Scientist: The target is the protein Sensors of blue-light using FAD, from Paracoccus.

Target sequence: MNAHSFVLYRSETSLTPKSDVTRAMIGCARRSNLEQSLTGFLHHDDGIFFHWLEGDGDNLSLTMERIGRDPRHRNLVTLASGPLPQRRFPDCPMGYSTQSDYSLLRWMADHAVTVREQSAYAMALLSFLEERAGTPGHCQTGSQPSRSIWRAKASM

Starting binder: MTIDFPKFGATITLRDDGTLELRVRGETVTVRLRDDEPPRVRVPADDPDDEPVVLRAMRSGAAVVLLLNDLAVIRL

Backbone model:
Amino acid sequence: MNAHSFVLYRSETSLTPKSDVTRAMIGCARRSNLEQSLTGFLHHDDGIFFHWLEGDGDNLSLTMERIGRDPRHRNLVTLASGPLPQRRFPDCPMGYSTQSDYSLLRWMADHAVTVREQSAYAMALLSFLEERAGTPGHCQTGSQPSRSIWRAKASM
Amino acid sequence: MTIDFPKFGATITLRDDGTLELRVRGETVTVRLRDDEPPRVRVPADDPDDEPVVLRAMRSGAAVVLLLNDLAVIRL
Repeated sequence: MNAHSFVLYRSETSLTPKSDVTRAMIGCARRSNLEQSLTGFLHHDDGIFFHWLEGDGDNLSLTMERIGRDPRHRNLVTLASGPLPQRRFPDCPMGYSTQSDYSLLRWMADHAVTVREQSAYAMALLSFLEERAGTPGHCQTGSQPSRSIWRAKASM
Repeated sequence: MTIDFPKFGATITLRDDGTLELRVRGETVTVRLRDDEPPRVRVPADDPDDEPVVLRAMRSGAAVVLLLNDLAVIRL
């Protein structure tokens, strides 16, 4: 059984949400993640990327080195990282959502989130990203929603 | 009302007229709170190795929600 790791980071970007350039970057990231057996979710909100990446520790480390050198990611801050017993986004090679789908600040307001330290911020942010991944259409770039696959067990 | 953020050397004043004043790094930036999220406020650091200070704020009902970098605060 391979040991998995994760990194949660934020960075600044000048890319416009859902633009052709941004979609091209997501597509490249998706292909790279599939080749490296990485999964994750990227939220693009008011000039900021919030990104959870997970998978094989060596491949994750190489990918994070590449991201750190990418000028499209400025002022990168690692919010949390560590070992991961089980993937949090197993069916999501490169999820993507934006503030127009649901902004992080709106979500914090709706859930009465108060955070005084970085570890609590990272936990809240992970919860937000998992919620975005559970929304149809965010985990399959350029594909139709897979709602029928993720239907609740109540259909039994 | 004034909220201190010692981690960033910043203060935020919520005025009665619904504006926020952010004071940090010798800058004063004013933003009007709304029910939708206005554009973020970004104050760069003098030292390029330091992070910018980024404020995002909105009104949610009677409450004000603030996110200053990685700190989130809700005030009535």

Colleague: All structures and binding outcomes here are computer predictions, with nothing measured.

Scientist: What does A63V+L71N+A72D do to the binder?

Colleague: Predicted binding is greatly improved, and this variant becomes the parent. On the last strand, L71 only rested against target R116, whereas N71 hydrogen-bonds to the backbone of target R116, E117 and Q118. D72 trades alanine's backbone bond with target V115 for a salt bridge to R116. Position 63 has no steady contact either way. Better polar pairing with this target loop probably helps, but no replacement is isolated.

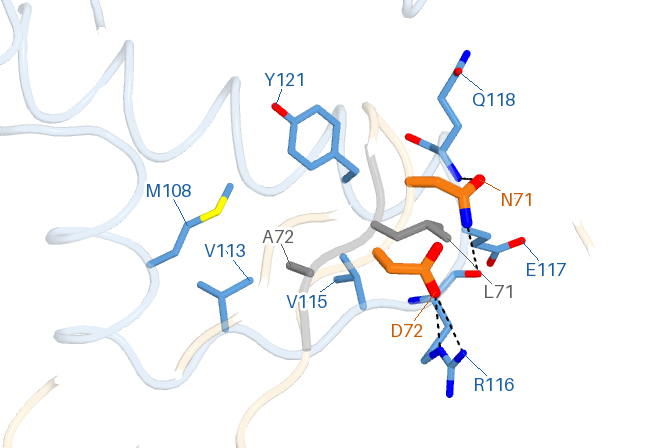
L71N and A72D near target V115, R116, E117 and Q118, with old side chains gray, new ones orange and target residues blue. Dashes in these pictures mark polar contacts in a single prediction; the description keeps to bonds found in a majority of the models.

Scientist: And R56F?

Colleague: It is predicted to destabilize the complex severely. Binder R56 forms salt bridges with target D45 and D46. Phenylalanine cannot answer those charges, which may be why no reliable binding arrangement emerges.

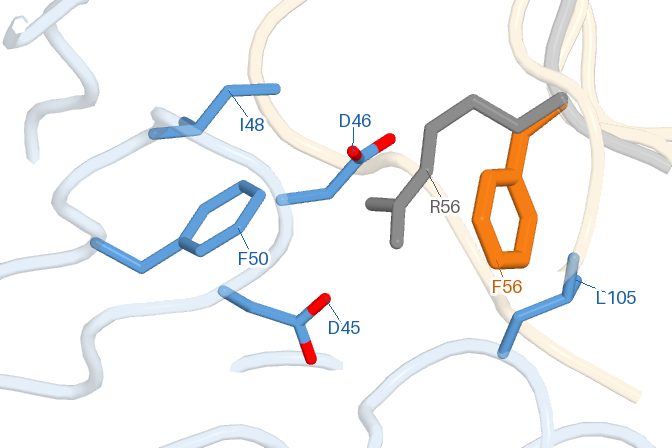
R56F overlaid on the parent's pose, near target D45, D46 and I48.

Scientist: What about L67V?

Colleague: That is predicted to be harmless, with no real gain, so the parent stays. Leucine on this strand touches target Y121; valine keeps that and adds target L105, while binder V65 loses L105. The hydrophobic contacts seem merely redistributed.

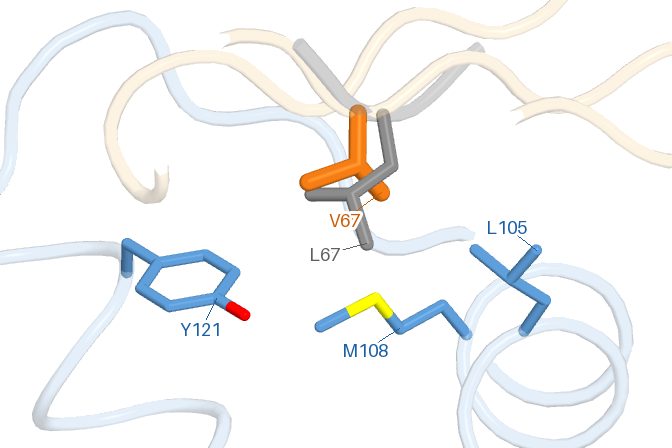
L67V beside target L105, M108 and Y121.

Scientist: How does N71I fare?

Colleague: It is expected to hurt badly, and its placement becomes uncertain. Isoleucine has no amide to offer the backbone of target R116 and Q118, a likely reason.

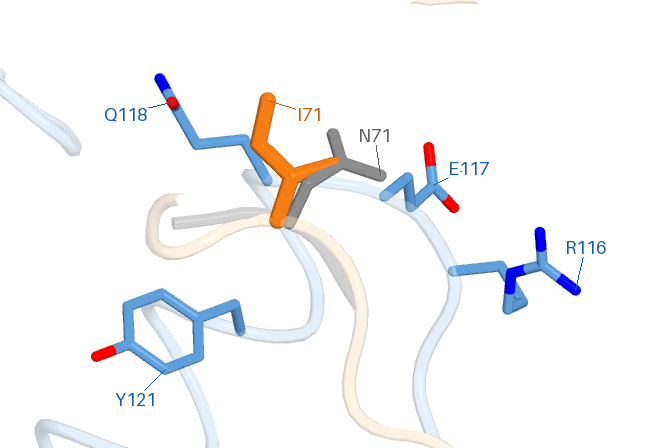
N71I beside target R116, E117 and Q118.

Scientist: What happens with L67F+V73L+I74N?

Colleague: The set is predicted to be very damaging, with no dependable pose. In the parent, V73 nestles among target M108, V113, V115 and Y121 and bonds to V115 through its backbone, while L67 meets target Y121 and I74 meets target R116. Larger residues may crowd this patch, or asparagine may weaken the strand; the effects cannot be separated.

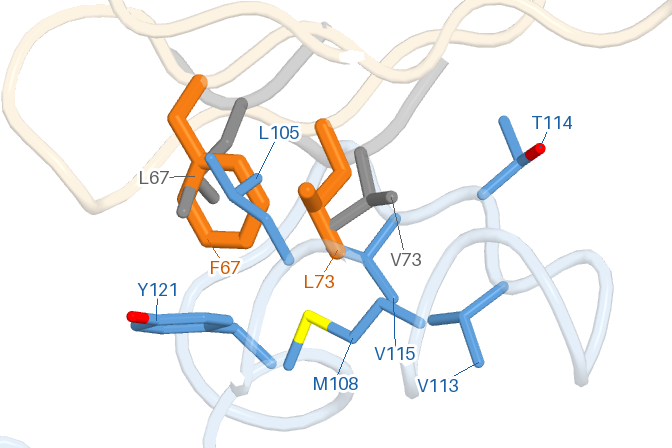
V73L and L67F near target M108, V113, V115 and Y121.

Scientist: And N71G?

Colleague: Predicted binding is sharply reduced, and the binder finds no settled position. Glycine removes the side chain and loosens the backbone that pairs with target E117. Since isoleucine also fares poorly, asparagine's hydrogen bonding looks important.

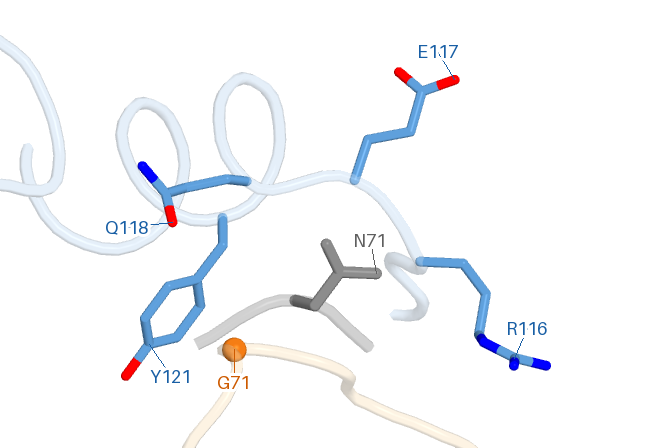
N71G beside target R116, E117 and Q118.

Scientist: What does R75W do?

Colleague: It is predicted to be very harmful. Binder R75 hydrogen-bonds to the backbone of target A109 and touches A112. Tryptophan lies against both and bonds to target V113 and T114 instead, while binder D70 loses its close fit with target R10. These contacts don't clearly explain so large a drop.

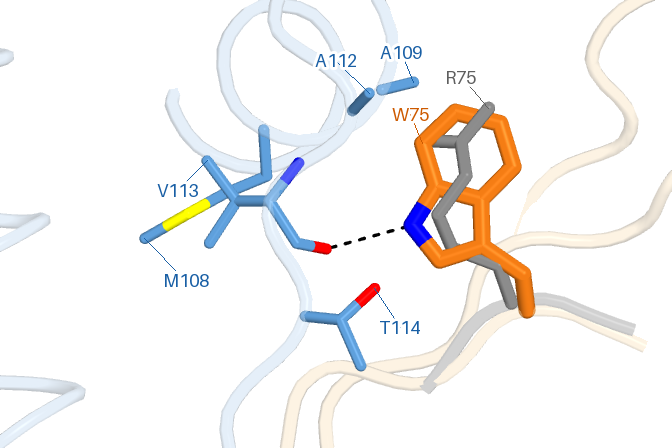
R75W among target A109, A112, V113 and T114.

Scientist: How about V65R?

Colleague: This replacement is predicted to destabilize the complex strongly, leaving the pose in doubt. Binder V65 sits against L105 and A109 on a target helix, a nonpolar spot that probably cannot accommodate a long, charged side chain.

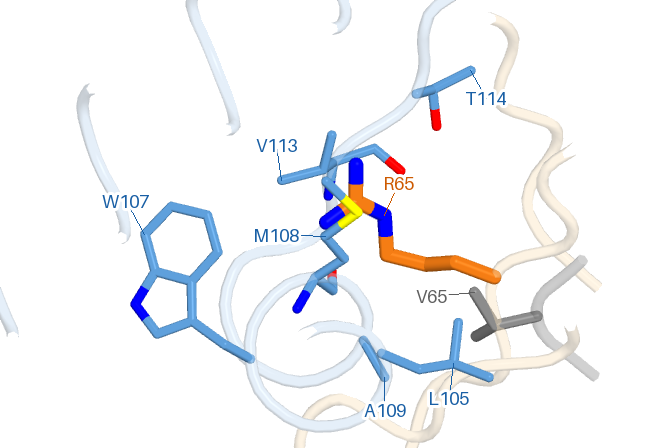
V65R overlaid on the parent's pose, near target L105, M108 and A109.

Scientist: And D70G?

Colleague: It is expected to hurt considerably. From a binder loop, D70 forms a salt bridge with target R10 and touches L79 and Y121. Glycine makes only a backbone bond to Y121. The binder shifts, and its D4 and N71 lose hydrogen bonds to target R116, suggesting that the aspartate holds the whole arrangement in place.

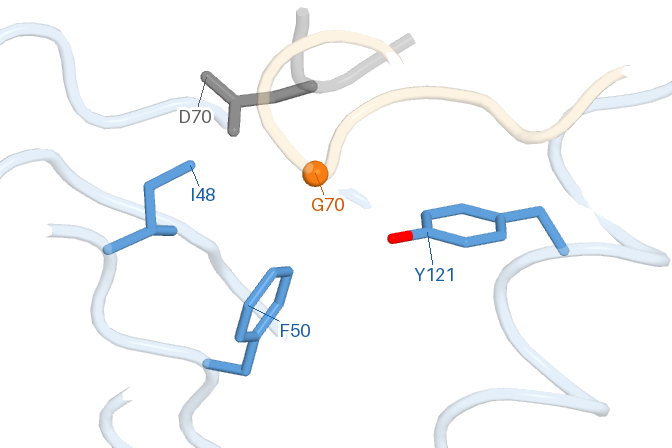
D70G near target I48, F50 and Y121, with the old binder overlaid on the new pose.

Scientist: What comes of E51R?

Colleague: Predicted binding is much reduced. E51, in a binder loop, only grazes target R10 in this parent, and arginine makes no lasting contact. Binder V65 also loses target L105. Positive charge near R10 may be unwelcome, though the contacts say little.

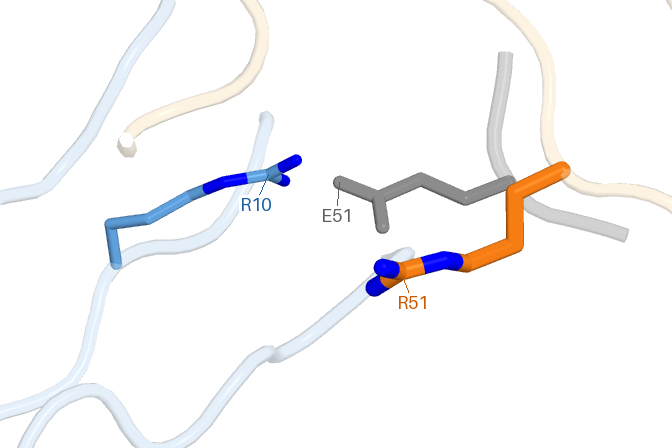
E51R near target R10.

Scientist: What about R42L+D70Y+D72A?

Colleague: Together they are predicted to be highly damaging. Binder R42, D70 and D72 give up their salt bridges to target E12, R10 and R116, respectively. Y70 reaches target I48 and F50 and hydrogen-bonds to D46, but that apparently cannot compensate. Binder R56 also loses its bridge to target D45. No single replacement can be blamed.

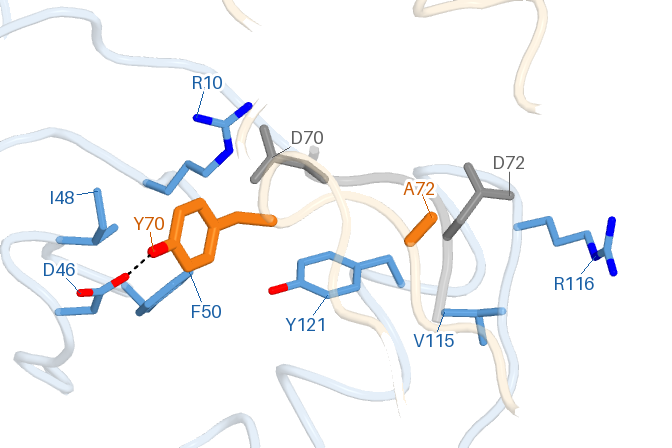
D70Y and D72A near target R10, D46, F50 and R116.

Scientist: And I3Y+R42H+R56K?

Colleague: The combination is predicted to be very harmful and yields no trustworthy pose. Binder I3 only brushes target R116. Histidine at 42 is shorter than arginine and mostly neutral, so a poorer partner for target E12. Lysine at 56 keeps the charge but may span target D45 and D46 less well. Any of these could contribute.

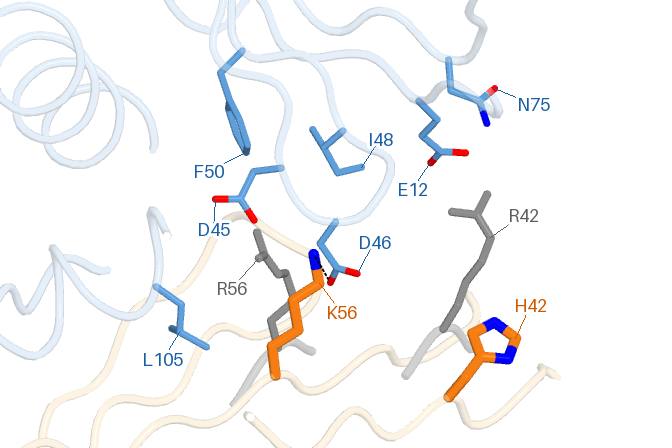
R56K and R42H near target E12, D45 and D46.

Scientist: How does R75F do?

Colleague: It is expected to hurt greatly, with no convincing placement. Phenylalanine cannot make arginine's hydrogen bond to target A109. Tryptophan loses that bond too, so a flexible donor may suit this helix end better than a ring.

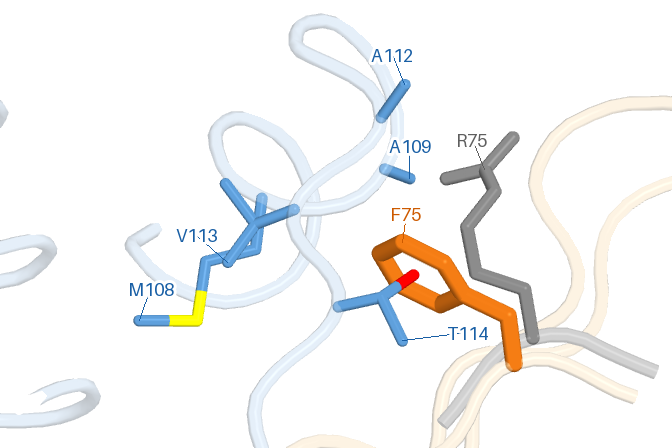
R75F overlaid on the parent's pose, near target A109 and A112.

Scientist: What happens with L67E+I74R+R75I?

Colleague: Predicted binding falls steeply, and the pose is unresolved. Judging from the parent, E67 would put charge into a nonpolar patch, R74 would face the like charge of target R116, and I75 could not bond to target A109. Each is a plausible cause.

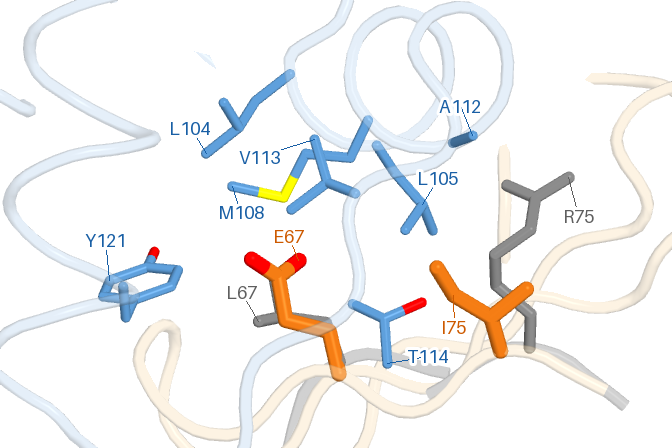
R75I and L67E overlaid on the parent's pose, near target L105, A112 and Y121.

Scientist: And R56Y?

Colleague: It is predicted to be severely damaging, again without a credible pose. Tyrosine's hydroxyl can hydrogen-bond, but like phenylalanine it brings no positive charge to target D45 and D46, which appear to need one.

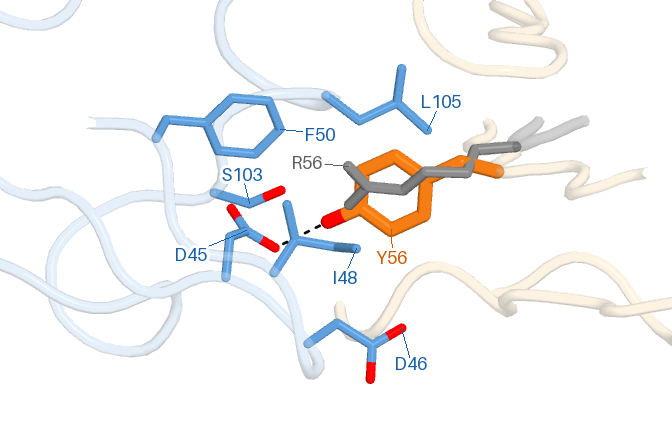
R56Y beside target D45, D46 and I48.

Scientist: What does L67I do?

Colleague: It is predicted to stabilize the complex, and becomes the parent. Where leucine touched only target Y121, isoleucine also reaches target L104 and L105, although binder D70 fits less closely against target R10. Isoleucine's branching suits a strand, and its extra carbon over valine may fill the patch better.

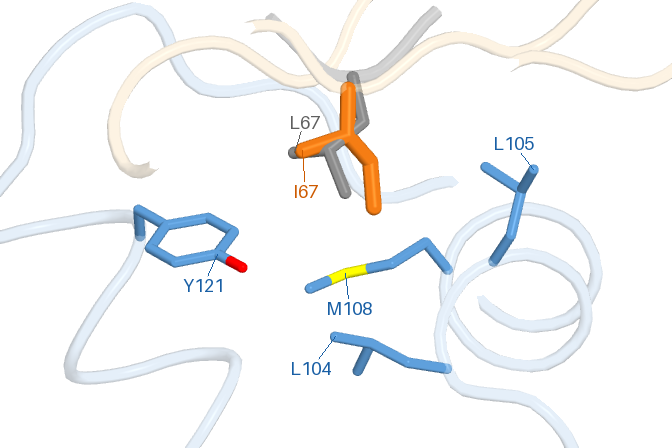
L67I beside target L104, L105 and Y121.

Scientist: How about P38E?

Colleague: This is predicted to be advantageous and is carried forward too. The loop proline lay against target L105; glutamate keeps that contact and adds a hydrogen bond to target S103. The bond presumably outweighs the nearby negative charge of target D45.

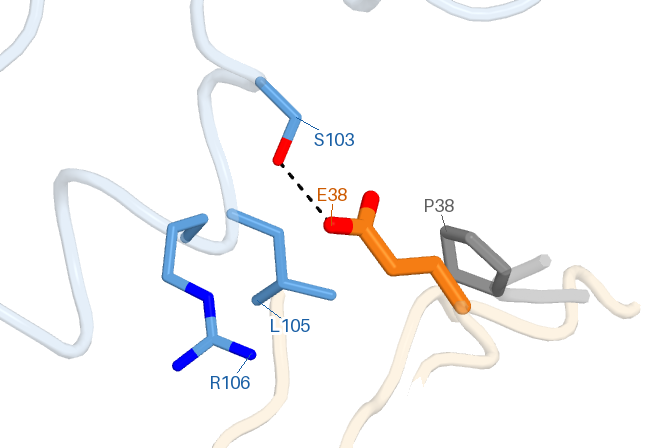
P38E beside target S103, L105 and R106.

Scientist: And E38P+S60V+I67V?

Colleague: Predicted binding is reduced, so the parent stays. V60 settles against target R106 and A109, which serine hardly reached. However, P38 loses the bond to target S103, and V67 touches target Y121 in place of L104. Giving up the two earlier gains probably explains the decline; the effect of S60V alone is unknown.

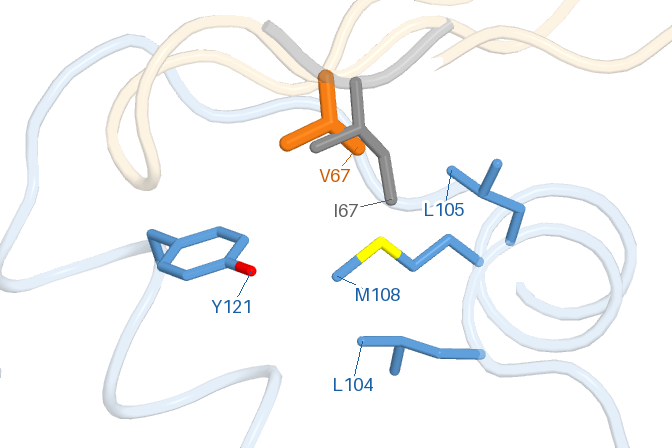
I67V beside target L104, L105 and Y121.

Scientist: What about E51D?

Colleague: It is predicted to be tolerated, with binding about the same, and is not kept. In this parent E51 forms a salt bridge with target R10, while the shorter aspartate makes no steady contact. The bridge therefore seems dispensable, and the trouble with arginine here more likely comes from its charge or bulk.

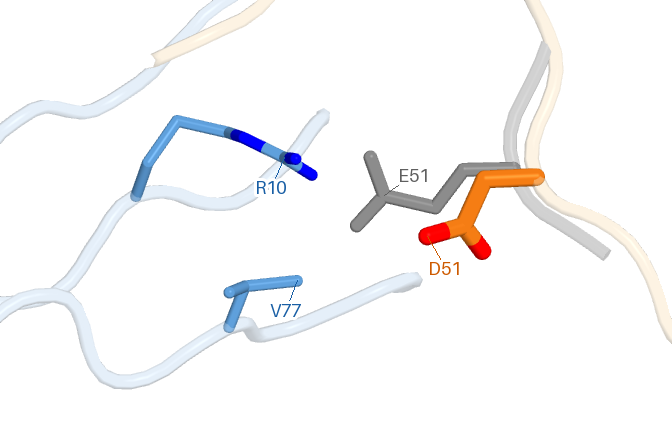
E51D near target R10 and V77.

Scientist: Which design comes out best?

Colleague: The one carrying P38E+A63V+L67I+L71N+A72D. Its predicted binding is greatly improved over the start, and its modelled interface is confident.

Final binder: MTIDFPKFGATITLRDDGTLELRVRGETVTVRLRDDEEPRVRVPADDPDDEPVVLRAMRSGAVVVLILNDNDVIRL

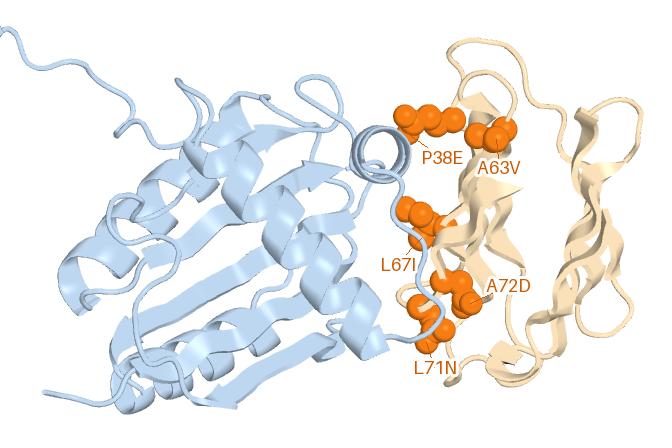
The final complex, with the target pale blue, the binder pale orange and side chains that differ from the start as orange spheres.

Scientist: So what does this target want from a binder?

Colleague: The predictions favor a strand that pairs with the target's V115 to Q118 stretch, with asparagine at binder position 71 for hydrogen bonds, aspartate at 72 facing target R116, and valine at 73 in the neighboring hydrophobic patch. Target L104, L105 and A109 suit branched, nonpolar residues: valine at 65 and isoleucine at 67.

Around that core, they favor aspartate at 70 for target R10, arginine at 56 near target D45 and D46, arginine at 75 for the backbone of target A109, and glutamate at 38 for target S103. Either acid serves at 51. They disfavor aromatic rings at 56 or 75, arginine at 51 or 65, glycine at 70 or 71, and isoleucine at 71.